A leucine in a proline-rich loop stands out in this binding site, which also takes in the target's first strand and the end of a helix. The target is UPF0235 protein A2544_00525, from the bacterial candidate phyla, and the binder is a nanobody. All structures and binding outcomes here are computer predictions, not measurements.

Target sequence: MKVFVKAKPNAKENKIIPPPLRLVPENEEWYTVSVKEPPIESRANEAITKLLAEHFKVSRSQVRLISGATSKRKVFEIRK

Starting nanobody: DVQLVESGGGLVQAGGSLRLSCAASGFSFIEAKGYWGRQAPGKGREWVSGINYDGSSTAYASSVKGRFTISRDNAKNTLYLQMNNLKPEDTALYYCARTPTASGPRIDFYWGQGTQVTVSS

Modelled complex:
Amino acid sequence: MKVFVKAKPNAKENKIIPPPLRLVPENEEWYTVSVKEPPIESRANEAITKLLAEHFKVSRSQVRLISGATSKRKVFEIRK
Amino acid sequence: DVQLVESGGGLVQAGGSLRLSCAASGFSFIEAKGYWGRQAPGKGREWVSGINYDGSSTAYASSVKGRFTISRDNAKNTLYLQMNNLKPEDTALYYCARTPTASGPRIDFYWGQGTQVTVSS
Repeated sequence: MKVFVKAKPNAKENKIIPPPLRLVPENEEWYTVSVKEPPIESRANEAITKLLAEHFKVSRSQVRLISGATSKRKVFEIRK
Repeated sequence: DVQLVESGGGLVQAGGSLRLSCAASGFSFIEAKGYWGRQAPGKGREWVSGINYDGSSTAYASSVKGRFTISRDNAKNTLYLQMNNLKPEDTALYYCARTPTASGPRIDFYWGQGTQVTVSS
């Protein structure tokens, strides 16, 4: 499962906002993920990984960052 | 191989109800979104309804909103469409479509063969 994420570091709380479901699929649907951690890539990326794992009810080892390690626009993969 | 099998179609009188099912097998990935589409004779395909991975978000075509309800049972890998107050205009071949993409482009849909729904006046 691929999850396209817009990261918001330095947030007041950890939060995940799914995109609204469109009847006609959009090209640029994004999960918005807010994390308290600073925009230091390893910290923010690890926090986002944890939130995605909790949200999708999977283990952290099933969640991998596959694109955008140094970008606010990231792609994660969730494996079985 | 991924297989999607629709069932629950048939002949029904106007005002009646049907429940469609879409059973999935052979997935090597976690499914994220499910959709129902339909194609009436001599017409193009249209999207009818969509649902996200946990059922917390749904979408409907204006022509079916308030009459149709999409749902899913992830334990059974099954997508449902409850169709109430059916109209002759709802007569079509109904398809399920399913994707492993929770967000982003639609290019990775898997499609069923369809189940016929015929609504008599």

Numbering runs sequentially along each chain and follows no antibody scheme. Each step mutates the incumbent, the best nanobody so far, which stays in place unless a variant beats it.

## Step 1: A102V

In CDR3, A102 rests against target M1 and Y31 and forms a backbone hydrogen bond with K2. The valine variant is predicted to bind more weakly. Its placement is uncertain, but a branched side chain may crowd the backbone pairing.

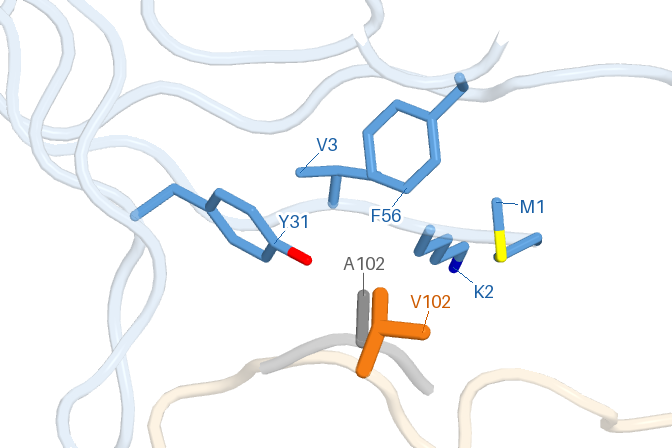
A102V near target M1, K2, V3, Y31 and F56, with the old side chain gray, the new one orange and target residues blue. The close-ups each come from a single predicted structure, whose polar contacts are dashed; only those that persist from model to model count as bonds in the text.

## Step 2: P105G

P105, also in CDR3, lies against target F4. Predicted binding is far weaker with glycine, and no reliable pose emerges. Losing the ring probably removes both a nonpolar contact and a restraint on the loop.

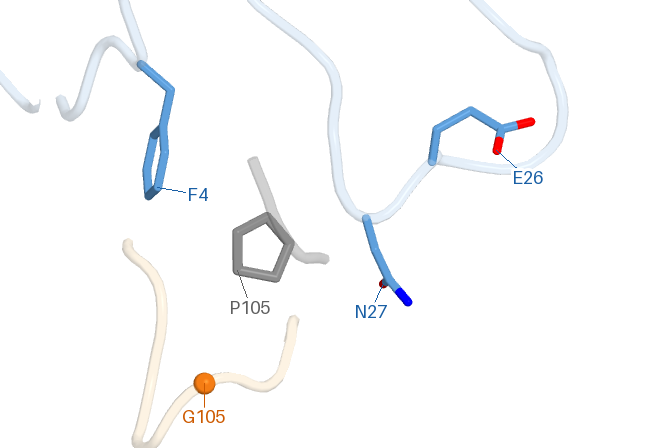
P105G, overlaid on the incumbent's pose near target F4, E26 and N27.

## Step 3: G50S+A59G

In CDR2, G50 grazes target L21 and L23, while A59 sits against both. The pair is expected to bind much more weakly. The complex is poorly defined; lost methyl packing or a hydroxyl beside the leucines could be responsible.

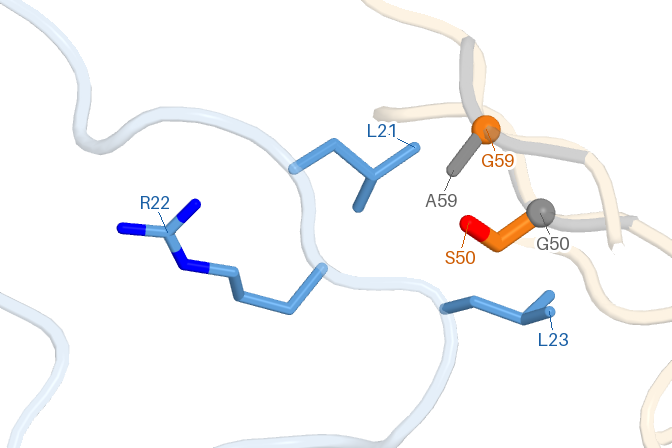
G50S+A59G, overlaid on the incumbent's pose near target L21, R22 and L23.

## Step 4: G104I

G104 in CDR3 pairs its backbone with that of target E29. Isoleucine weakens modelled binding sharply, leaving no dependable structure. The pairing may need glycine's small size or its unusual backbone angles.

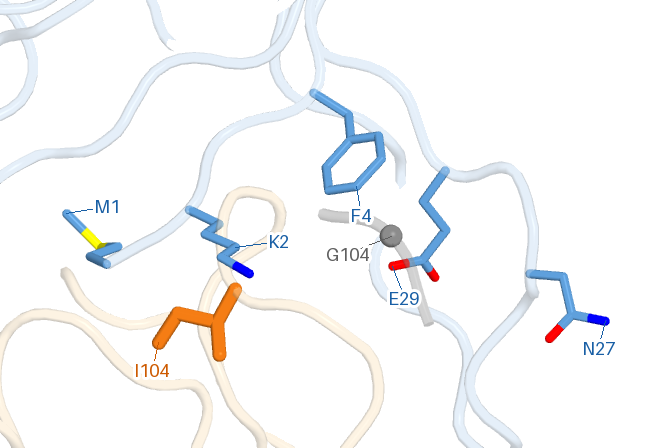
G104I, overlaid on the incumbent's pose near target F4, N27 and E29.

## Step 5: A102L

Leucine replaces the alanine that meets target M1, K2 and Y31. This variant is predicted to bind more weakly and cannot be placed with confidence. Together with valine, it suggests that room is limited here.

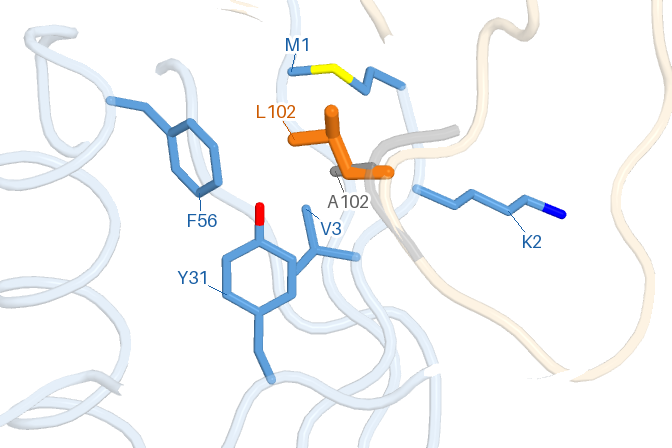
A102L beside target M1, K2, V3 and Y31.

## Step 6: P100V+S103G

In CDR3, P100 pairs with the backbone of target K2. S103 hydrogen-bonds to the backbone of target F4 and contacts E29 and Y31. The double mutant is predicted to bind more tightly and becomes the incumbent.

V100 only brushes target M1, and G103 keeps slight contact with serine's partners. Elsewhere, binder E31, K33 and T101 gain contacts with target M1, P20 and K2, respectively, while binder F27 and I30 release target K80. The loops may settle into a better fit, though neither mutation can be credited alone.

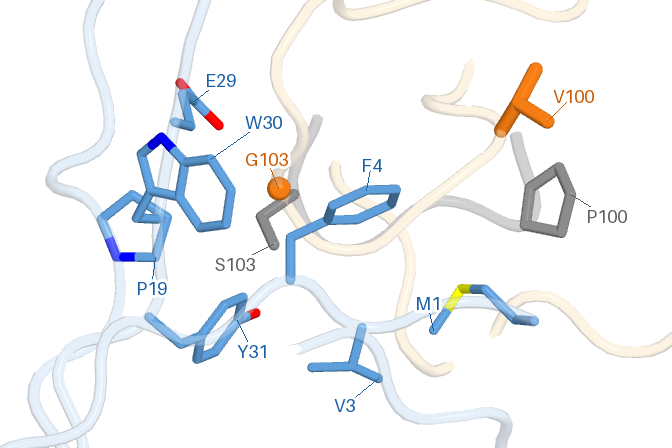
P100V+S103G beside target M1, F4, E29 and Y31.

## Step 7: R106N

R106 in CDR3 shares a backbone hydrogen bond with target N27. Computed binding tightens with asparagine, so the mutation is carried forward. N106 hardly meets target N27 in this model, and the contacts do not explain the gain.

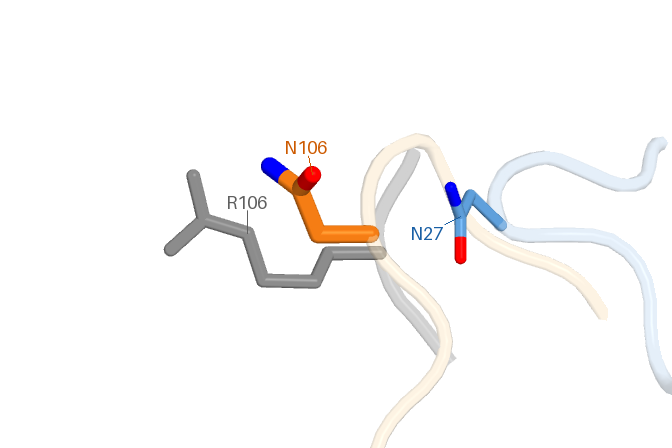
R106N beside target N27.

## Step 8: E31F+P105G

E31 in CDR1 lies against target M1 and F56, and P105 against target F4. The prediction is for much weaker binding. F31 additionally reaches target V58 and I78, while G105 only skims F4, N27 and E28. Step 2 makes P105G the likely cause, leaving phenylalanine's own effect unknown.

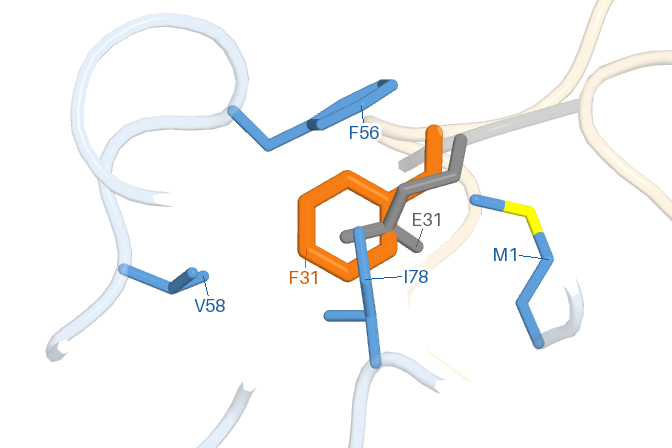
E31F beside target M1, F56, V58 and I78.

## Step 9: G103F

The incumbent's G103 lightly touches target F4, E29 and Y31. With phenylalanine, the nanobody is expected to bind far more weakly. No clear pose results, perhaps because the ring cannot fit where CDR3 runs close to the target.

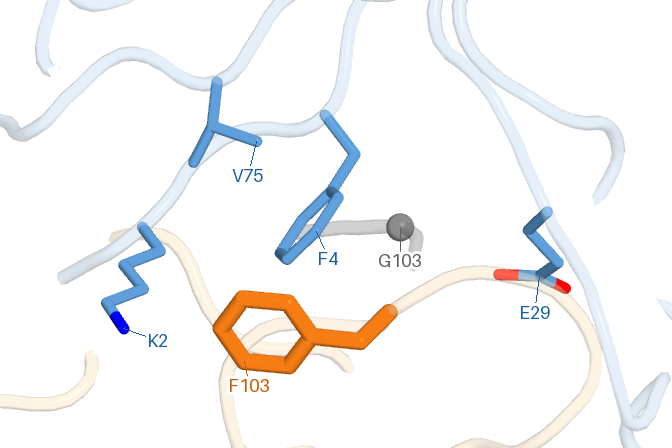
G103F, overlaid on the incumbent's pose near target K2, F4, E29 and V75.

## Step 10: S57K

S57 in CDR2 contacts target L21. Lysine gives weaker predicted binding. It touches the same leucine, so the contacts offer no explanation, although a charge may be unwelcome beside that nonpolar side chain.

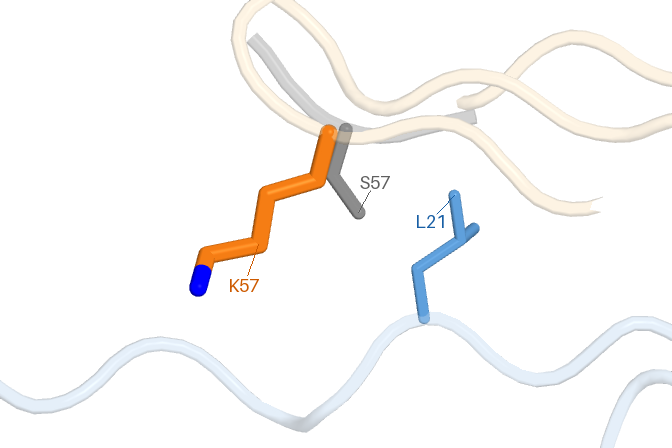
S57K beside target L21.

## Step 11: E31L

E31 places a charged side chain against target M1 and F56. The leucine variant is predicted to bind more tightly and takes over as incumbent. L31 keeps both contacts and adds target I78. It probably suits this hydrophobic patch because it packs without the cost of stripping water from a carboxylate.

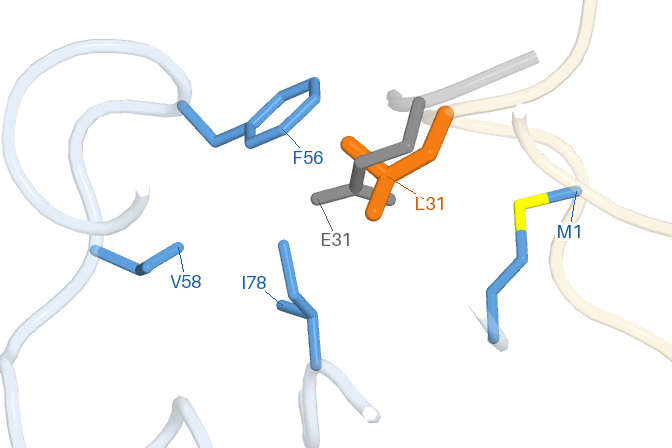
E31L beside target M1, F56, V58 and I78.

## Step 12: Y35W+G104N

Y35 in CDR1 leans on target L21 and P25, while G104 bonds to the backbone of target E29. Modelled binding becomes far weaker, with no trustworthy pose. Losing glycine may be enough, as in step 4, but tryptophan's bulk could contribute.

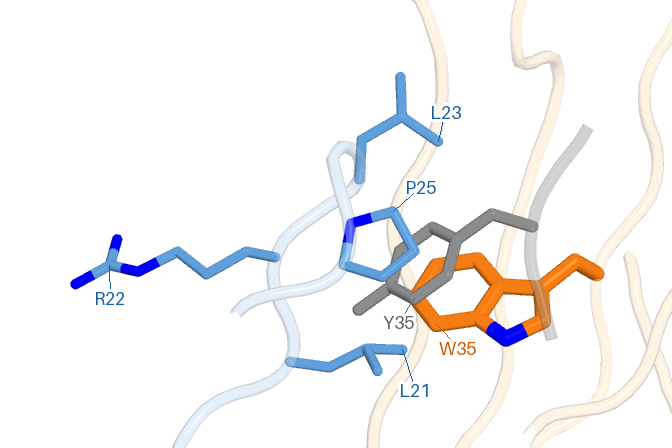
Y35W beside target L21, R22, L23 and P25.

## Step 13: A59I+G104V

A59 touches target L21 and L23, and G104 pairs with target E29. This combination is predicted to bind much more weakly.

I59 adds target R22, and V104 keeps the backbone bond while reaching target E28 and W30. Binder S57, however, loses target L21, and binder I107 trades its backbone bond with target N27 for contact with E26. The added bulk seems to displace neighbors, so new contacts need not mean a better fit.

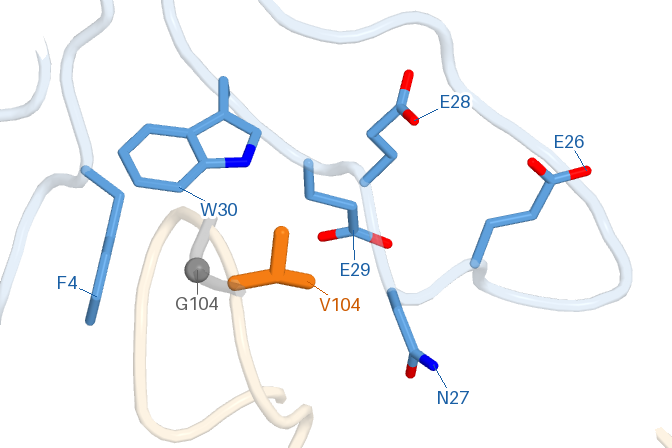
G104V beside target N27, E28, E29 and W30.

## Step 14: Y35L+G104W

These mutations replace the tyrosine against target L21 and P25 and the glycine paired with target E29. Far weaker binding is again predicted, and the geometry is uncertain. Crowding at binder position 104 would fit every substitution tried there, though Y35L is not tested alone.

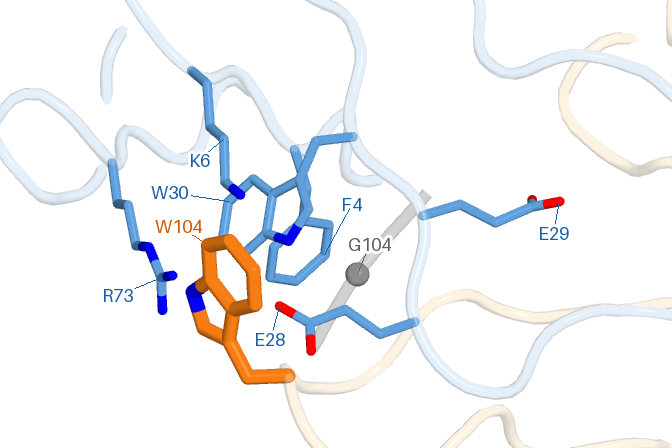
G104W, overlaid on the incumbent's pose near target F4, E28, E29 and W30.

## Step 15: Y53L+A102V

Y53 in CDR2 hydrogen-bonds to target H55 and lies against H55 and F56. A102 now pairs with the backbone of target K2 and F4 and contacts V3 and Y31. Computed binding weakens greatly, and no convincing pose appears. Valine was already unfavorable alone, and losing tyrosine's ring and hydroxyl may add to the cost.

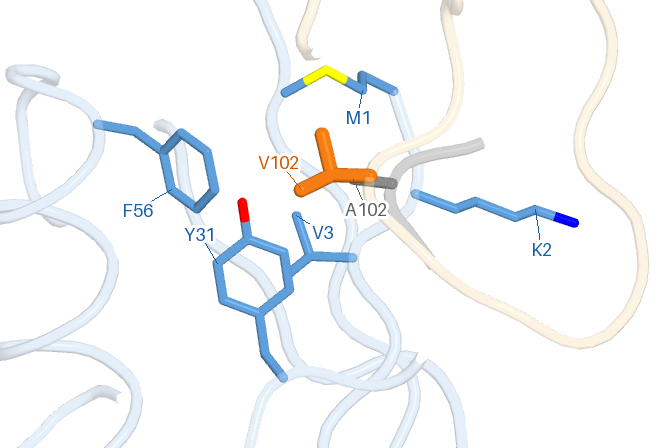
A102V beside target M1, K2, V3, Y31 and F56.

## Step 16: G50K

G50 makes only glancing contact with target L21. The lysine variant is expected to bind far more weakly. Its pose is unresolved, but a long, charged side chain probably fits poorly against the target's leucines.

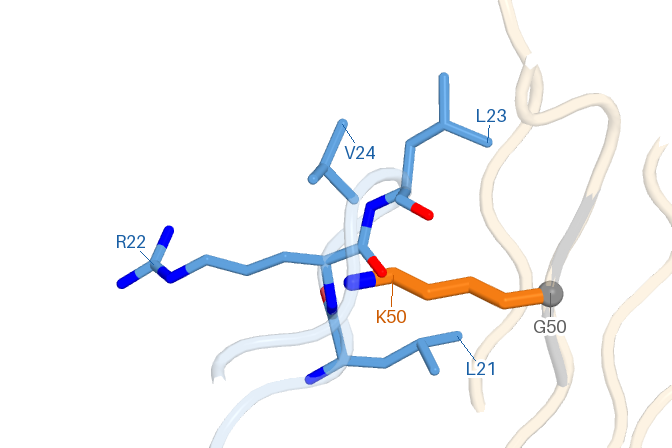
G50K, overlaid on the incumbent's pose near target L21, R22, L23 and V24.

## Step 17: G50L

Leucine replaces the same glycine near target L21. The result is predicted to bind more weakly. L50 reaches target L21, R22 and L23, but binder K33 and Y35 both lose L21, and K33 also loses its hydrogen bond to target P20. Even a nonpolar side chain here appears to push the target loop away from its other partners.

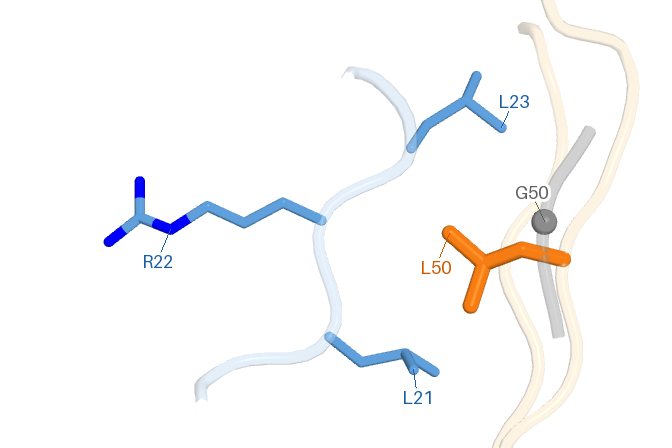
G50L beside target L21, R22 and L23.

## What this target wants

The best design carries E31L+P100V+S103G+R106N and is predicted to bind far more tightly than the start, with moderate confidence in its modelled interface.

Final nanobody: DVQLVESGGGLVQAGGSLRLSCAASGFSFILAKGYWGRQAPGKGREWVSGINYDGSSTAYASSVKGRFTISRDNAKNTLYLQMNNLKPEDTALYYCARTVTAGGPNIDFYWGQGTQVTVSS

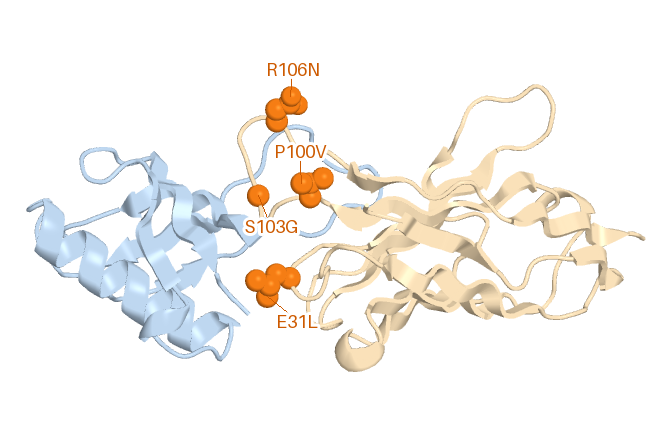
The final complex, with the target pale blue, the binder pale orange and side chains that differ from the start as orange spheres.

The predictions favor a CDR3 that grips through its backbone: A102 pairs with target K2 and F4, G104 with target E29, and I107 with target N27. They prefer alanine at 102, glycine at 104 and proline at 105, whose ring meets target F4 and W30. V100 and G103 are supported only as a pair. Asparagine is preferred to arginine at 106 and hydrogen-bonds to target N27 in the final model.

On one flank, the predictions favor leucine over glutamate at binder position 31, against target M1, F56 and I78, with aromatic Y53 retained beside target H55 and F56. On the other, binder Y35, W47, S57, A59 and F109 cradle the target loop from L21 to P25, while binder K33 forms a salt bridge with target E29.

The changes to avoid, by these predictions, are added bulk at binder positions 50 and 102 to 104, lysine at 50 or 57, and glycine in place of P105.